Substitutions in a minibinder against a DUF4304 domain-containing protein

The target was a DUF4304 domain-containing protein from the Bacteroidota/Chlorobiota group.

Target sequence: MKWSKLKKTIEDKFADCLKDRVHIYTTRYTTGSYFMVRSWITIDKEEIANFSTPENSSKYGWNTPDIDKRIEPEERTEGQAVEKGEFSGYDFTDACFEYLNLNIDAALESENPIIRSFAMLDRRLGKRRLKLLRDQDSSDLHPLVFRMLNFRLQCEKIN

Starting binder sequence: NEFLKEKYPRRHEELENIFLMKVEKAIKAAGGDTEKAARAIEELTRQFREKVEALRAKYADALQ

Modelled complex:
């Protein structure tokens, strides 16, 4: 599947209140004699998360931890949805492909924070469940998931 | 596991590009010392083979 089709399919799953406000991107770029993959998310044309393969490999080398165990809470930077090198561009595109095959319950319960962040934006997640998520303790949510939940609540006008 | 079949080639590509990046950096760090570069590349090749074997083991059922 071409990226342009995958991008459209995922963004079409986002709730109507998010119309044209959240976009996902990926690119392959040449550096030296090889190429690398970078992916990113924008909200209102501002990049809020970066998924860079060279930054990921610089941080972890060959020994990248499991997708749910990348950054300890005390090492996180306030206000950042993801840390530098936390995820590769391939982590992002794999999450995109996996998300397409999940029902909304499975997406909400995924150990992958990228998938859970898409689930927060998903039109299949209705206002009743959003209010339940609003009322739950959010202290353990990955910052990307928390950022997307809060953006969705704001756009749905759920206080 | 149909999307695991698609996932393995992508992750193998990731390893290949990380390997090539590390080789390029090792050649530059050797500064024209061809024996130093060759020893570094030999170690990187060993590590790459280990990572490829680990990747294959992880997706063994999907690759049958």
């Amino acid at each position: 599947m071409k990226w342009s089709k995958l991008k459209k399919t995922i963004e079409d799953k986002f709730a109507d209140c998010l119309k044209d406000r959240v976009h996902i991107y990926t690119t392959r770029y040449t550096t030296g004699s090889y190429f690398m993959v970078r992916s990113w998310i924008t909200i209102d044309k501002e990049e809020i998360a970066n998924f860079s393969t060279p930054e990921n490999s610089s941080k972890y080398g060959w020994n990248t931890p499991d997708i749910d165990k990348r950054i300890e809470p005390e090492e996180r930077t306030e206000g950042q949805a993801v840390e530098k090198g936390e995820f590769s561009g391939y982590d992002f595109t794999d999450a995109c492909f996996e998300y397409l095959n999940l029902n909304i319950d499975a997406a909400l319960e995924s150990e992958n924070p990228i998938i859970r962040s898409f689930a927060m934006l998903d039109r299949r997640l209705g206002k009743r469940r959003l209010k339940l998520l609003r009322d739950q303790d959010s202290s353990d949510l990955h910052p990307l998931v928390f950022r997307m939940l809060n953006f969705r609540l704001q756009c749905e006008k759920i206080n | 596991n149909e999307f695991l079949k698609e996932k393995y080639p992508r992750r193998h590509e990731e390893l290949e590009n990380i390997f090539l990046m590390k080789v390029e950096k090792a050649i530059k760090a050797a500064g024209g010392d061809t024996e130093k570069a060759a020893r570094a590349i030999e170690e990187l090749t060993r590590q790459f083979r280990e990572k490829v074997e680990a990747l294959r083991a992880k997706y063994a059922d999907a690759l049958q």

All structures and binding effects described here were computed, and confirming them would take experiments.

Given E14D, the first variant was expected to fall short of the starting design in binding the target. Binder E14, on helix 1, hydrogen-bonded to target S88 and lay against target Y90. With aspartate there, the binder could not be placed reliably. Aspartate keeps the charge but is a methylene shorter, which suggested that reach mattered here. The starting sequence remained the working design.

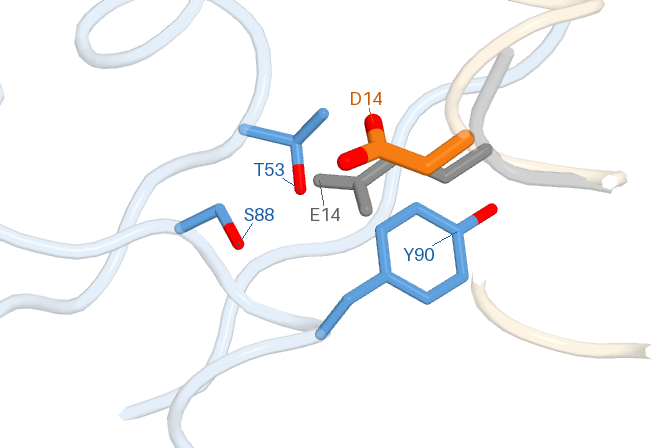
Binder E14D near target T53, S88 and Y90, with the old side chain gray, the new one orange and target residues blue. Each close-up shows one of several predicted models, with close polar atoms joined by dashes; the text goes by what most predictions agree on, which may be fewer bonds.

The predicted affinity conferred by E13V/E14Q trailed that of the working design by a wide margin. Binder E13 had formed a salt bridge with target R28, rested against target F35 and Y90, and hydrogen-bonded to that tyrosine. Valine cannot make those polar interactions, and glutamine removed the neighboring charge as well. No dependable binding mode emerged, though the share due to each substitution was unknown. Both were dropped.

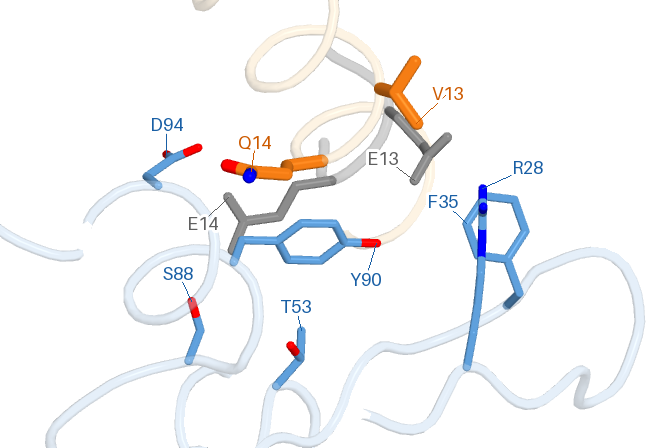
Binder E13V/E14Q with target R28, F35, S88 and Y90.

With E24F, the binder was predicted to bind the target much as before. Binder E24 had touched and hydrogen-bonded to target Y34, whereas phenylalanine found no lasting partner, despite the nearby aromatic ring. The contacts did not explain why this loss cost so little. The working design kept E24.

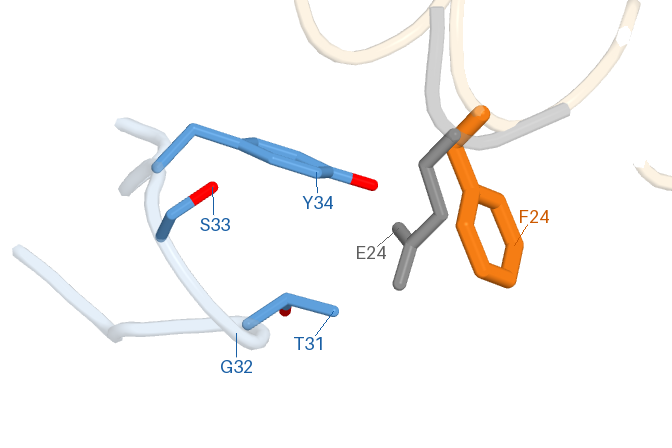
Binder E24F beside target T31, G32, S33 and Y34.

Given R11N, the variant was expected to bind less well than the working design. Binder R11 lay against target Y90 and D91 and formed salt bridges with target D91 and D94. Asparagine is short and neutral, so it probably could not serve this acidic patch, and the variant's position on the target was uncertain. R11 stayed.

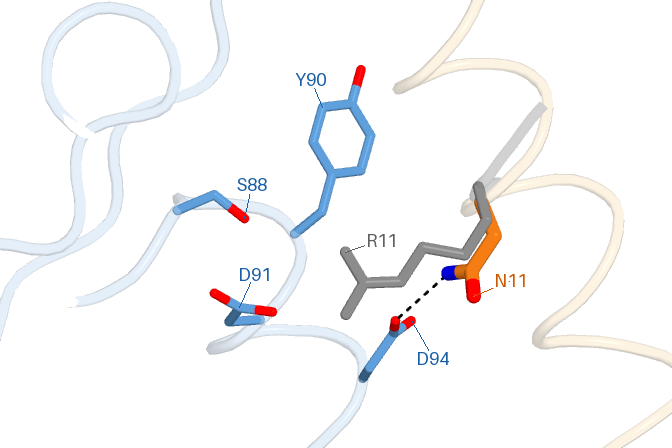
Binder R11N with target Y90, D91 and D94.

The computed affinity conferred by L20F/K51F trailed that of the working design. Binder L20 had leaned on target Y34, while binder K51, on helix 2, lay along target W62 and hydrogen-bonded to target N63. The variant gave no trustworthy complex. A phenylalanine side chain cannot replace that hydrogen bond, and either rigid ring may have fitted poorly. Neither substitution was kept.

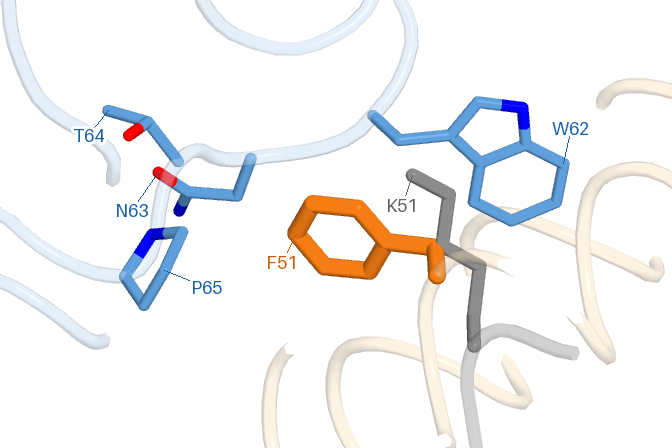
Binder K51F near target W62 and N63.

With N17Q/L44Q, the binder was predicted to bind the target more avidly. Like the asparagine before it, binder Q17 hydrogen-bonded to the backbone of target F35, but its packing shifted from target F35 and M36 to Y34 and F35. On helix 2, binder L44 had made no consistent contact, whereas Q44 hydrogen-bonded to target W62. Elsewhere, binder K25 gained a hydrogen bond to target S58, binder Q47 lost its bond to target W62, and binder M21 parted from target M36. Either new amide could have supplied the benefit, and both entered the working design.

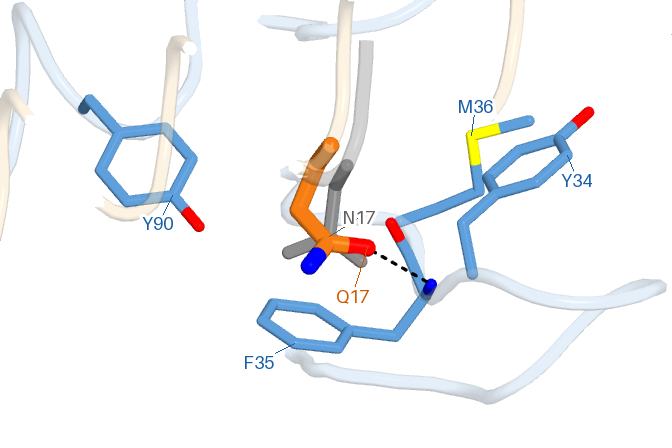
Binder N17Q with target Y34, F35 and M36.

Given L20K/E53R, the variant was expected to surpass the working design in binding the target. Binder K20 lay against target Y34 as leucine had, plausibly using its hydrocarbon stem while leaving its charge in water. Binder position 53, on helix 2, had no persistent target contact before or after. Binder M21 regained target M36, and the bond from binder K25 to target S58 disappeared. These small shifts did not clearly explain the gain. The pair was carried forward.

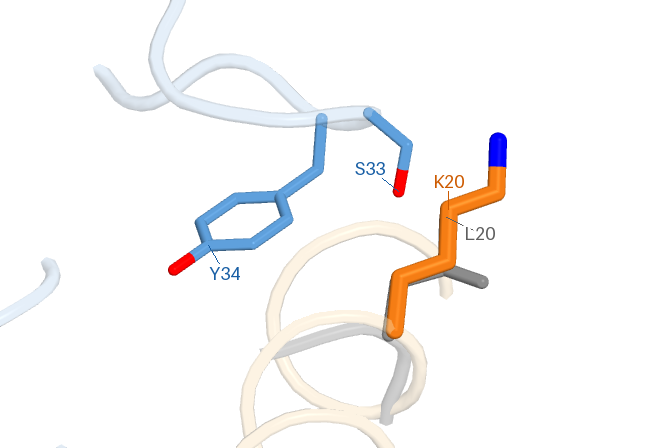
Binder L20K beside target S33 and Y34.

The modelled affinity conferred by R10Q/K22E fell below that of the working design. Binder R10 had formed a salt bridge with target D94 and rested on target F97, but Q10 touched only target Y90. Binder K22 had reached target G61 and W62, and E22 kept only W62. Binder I18 and K20 picked up target G61 and S33, respectively, while binder L15 and M21 lost target W62 and M36. The missing salt bridge was a plausible cause, though the charge reversal could also have contributed. The pair was discarded.

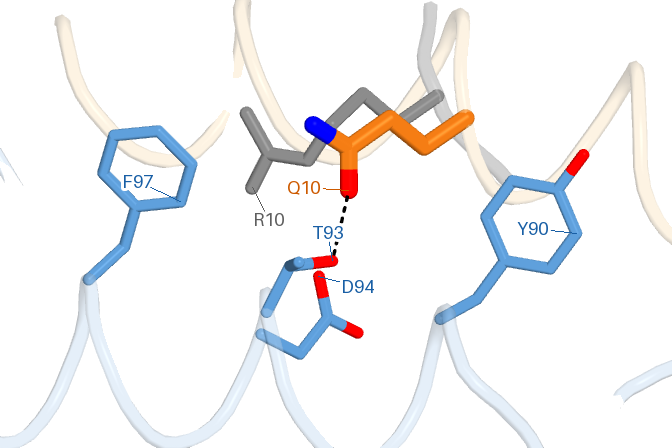
Binder R10Q with target Y90, D94 and F97.

With F19Y, the binder was predicted to hold the target about as well as before. Both rings lay against target W62, suggesting that the aromatic surface did the work and the hydroxyl added little. F19 was retained.

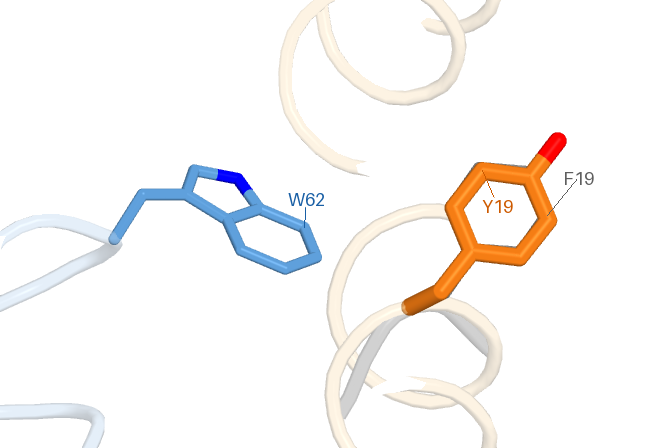
Binder F19Y next to target W62.

Given E24L, the variant was expected to fall short of the working design in binding the target. Leucine stayed in contact with target Y34 but could not hydrogen-bond to it. That loss alone was an incomplete explanation, since phenylalanine had given up the same bond at no evident cost, albeit in an earlier design. E24 remained.

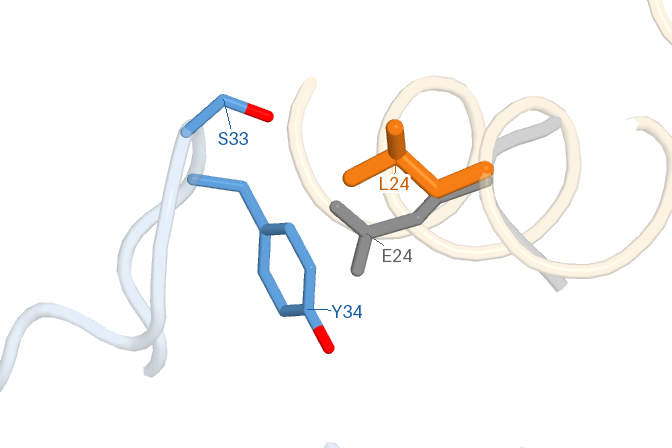
Binder E24L beside target S33 and Y34.

The predicted affinity conferred by Q17E/M21T lagged far behind that of the working design. Binder Q17 had touched target Y34 and F35 and bonded to the F35 backbone, while binder M21 covered target Y34 and M36. Charged glutamate cannot donate a hydrogen bond as an amide can, and threonine lacks methionine's flexible, nonpolar reach. Either could explain why no convincing complex was found, and neither was adopted.

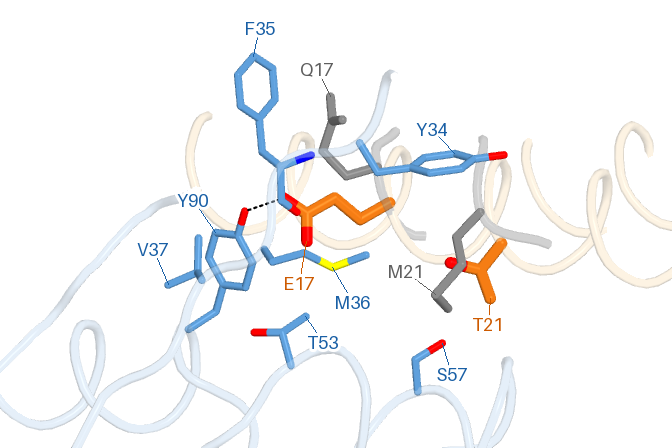
Binder Q17E/M21T with target Y34, F35 and M36.

With F3I/E6F, the binder was expected to bind roughly as before. Near the start of helix 1, binder F3 had rested on target F97 and E98, whereas I3 met target N101. Binder F6 settled against target F97, which E6 had only grazed. Binder K7 gained a salt bridge to target E98, and binder R10 exchanged its contact with target F97 for a hydrogen bond to target T93. Gains and losses apparently balanced, and the working design was unchanged.

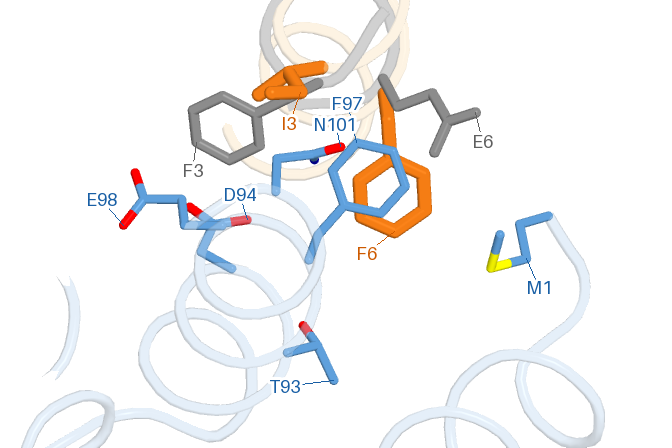
Binder F3I/E6F with target T93, F97, E98 and N101.

Given F3K/R11W, the variant was expected to fall far short of the working design in binding the target. Lysine put a charge where binder F3 had met target F97 and E98, and tryptophan put a bulky neutral ring where binder R11 had paired with target D91 and D94. The binder found no reliable placement. This agreed with R11N in suggesting a need for arginine, although F3K may have added to the loss. Both were left out.

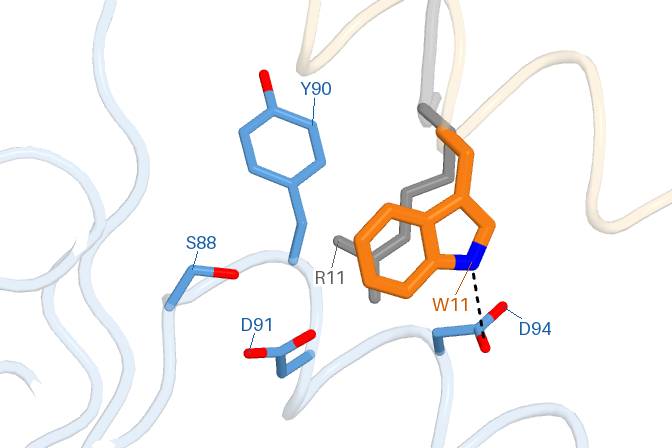
Binder R11W near target Y90, D91 and D94.

The computed affinity conferred by I18R/F48R was much lower than that of the working design. Binder I18 had nestled against target T53, S57 and W62, and binder F48 met the same tryptophan from helix 2. Long, charged side chains probably suited this close packing poorly and may also have disturbed the pairing of the helices. With no credible bound structure, the cause stayed uncertain. I18 and F48 were kept.

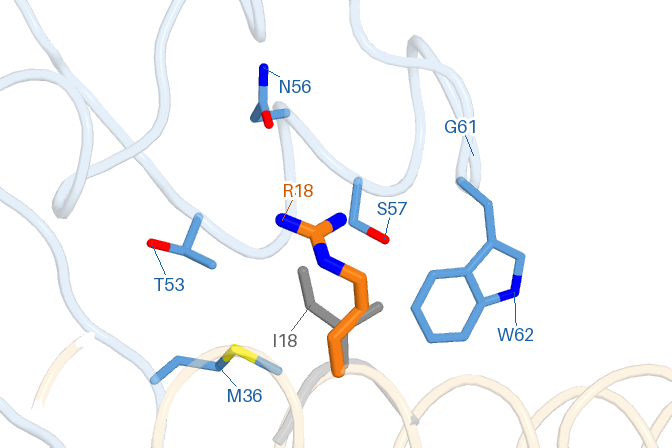
Binder I18R, overlaid on the earlier design's pose, with target T53, S57 and W62.

With F48Y, the binder was predicted to bind about as avidly as before. Tyrosine preserved the contact with target W62, so this site, like binder position 19, seemed to accept either ring. The working design kept F48.

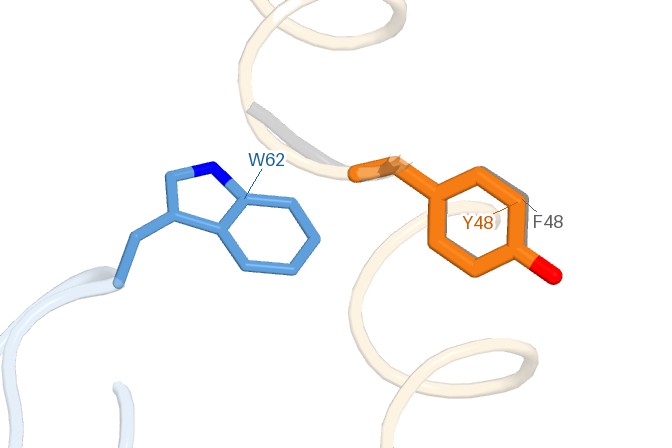
Binder F48Y next to target W62.

Given E14M/Q44M, the variant was expected to bind more weakly than the working design. Binder M14 lay against target T53, S88 and Y90 but lacked glutamate's hydrogen bond to S88. Binder M44 only brushed target W62, to which Q44 had bonded. New hydrogen bonds from binder E24 to the target S33 backbone and from binder Q47 to target W62 apparently did not compensate. Nonpolar contact seemed a poor replacement at one or both sites, and the pair was dropped.

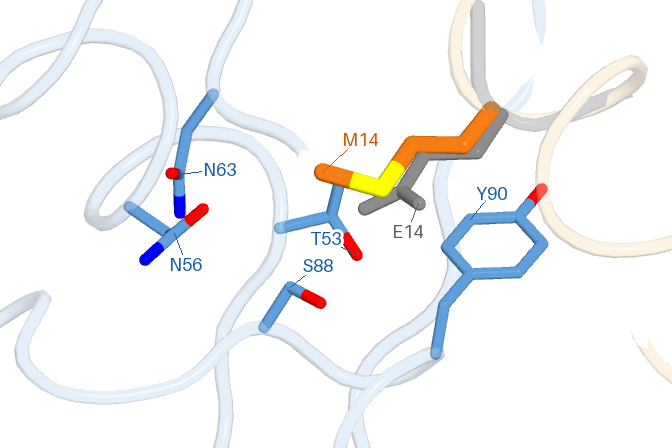
Binder E14M with target T53, S88 and Y90.

The predicted affinity conferred by P9A exceeded that of the working design. Neither residue at binder position 9 held a contact with the target, so the interface offered no direct explanation. Proline lacks a backbone amide hydrogen and can distort a helix, so alanine may have steadied the stretch of helix 1 carrying binder R10, R11, E13 and E14. P9A was adopted.

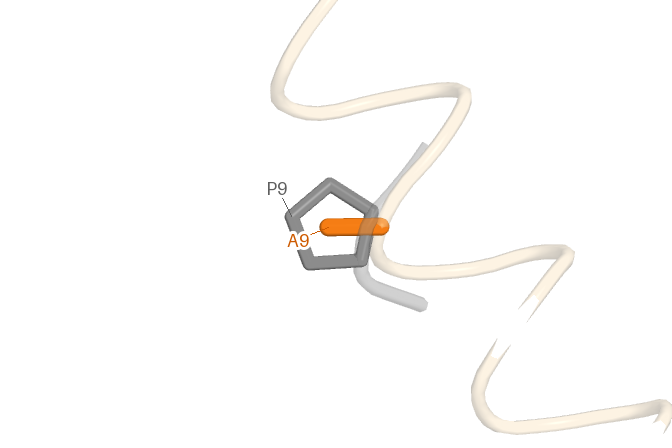
Binder P9A, with no target residue close enough to be drawn.

The best design overall carried P9A/N17Q/L20K/L44Q/E53R. It had a confidently modelled interface and was predicted to bind far better than the starting design.

Final binder sequence: NEFLKEKYARRHEELEQIFKMKVEKAIKAAGGDTEKAARAIEEQTRQFREKVRALRAKYADALQ

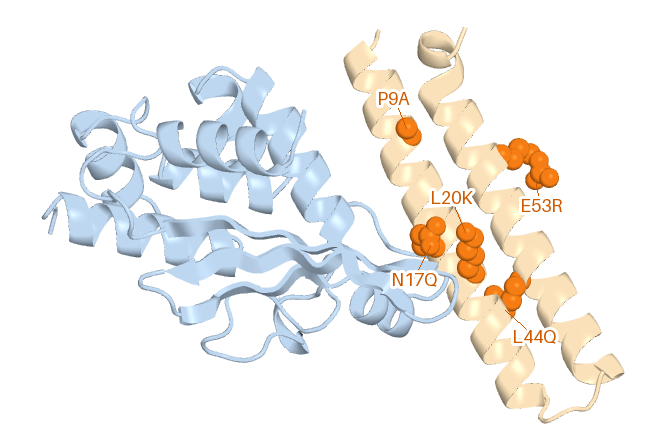
The final complex, with the target pale blue, the binder pale orange and the side chains changed from the start as orange spheres.

The predictions favored long, charged side chains early in helix 1: binder R10 and R11 facing the acidic patch of target D91 and D94, binder E13 paired with target R28, and binder E14 reaching target S88 and Y90. Against target Y34, F35 and M36, they favored a neutral amide at binder position 17, flexible side chains such as K20 and M21, and glutamate over leucine at 24.

Around target W62, the preferred binder offered nonpolar L15 and I18, aromatic rings at 19 and 48, and hydrogen bonds from Q44 and K51. Away from the contacts, alanine was preferred to proline at binder position 9. The clearest things to avoid in the binder were shortening E14 and removing the arginine at 11. Paired substitutions also argued against neutralizing E13 and E14 together, combining an acid at 17 with a short residue at 21, and putting arginines at 18 and 48.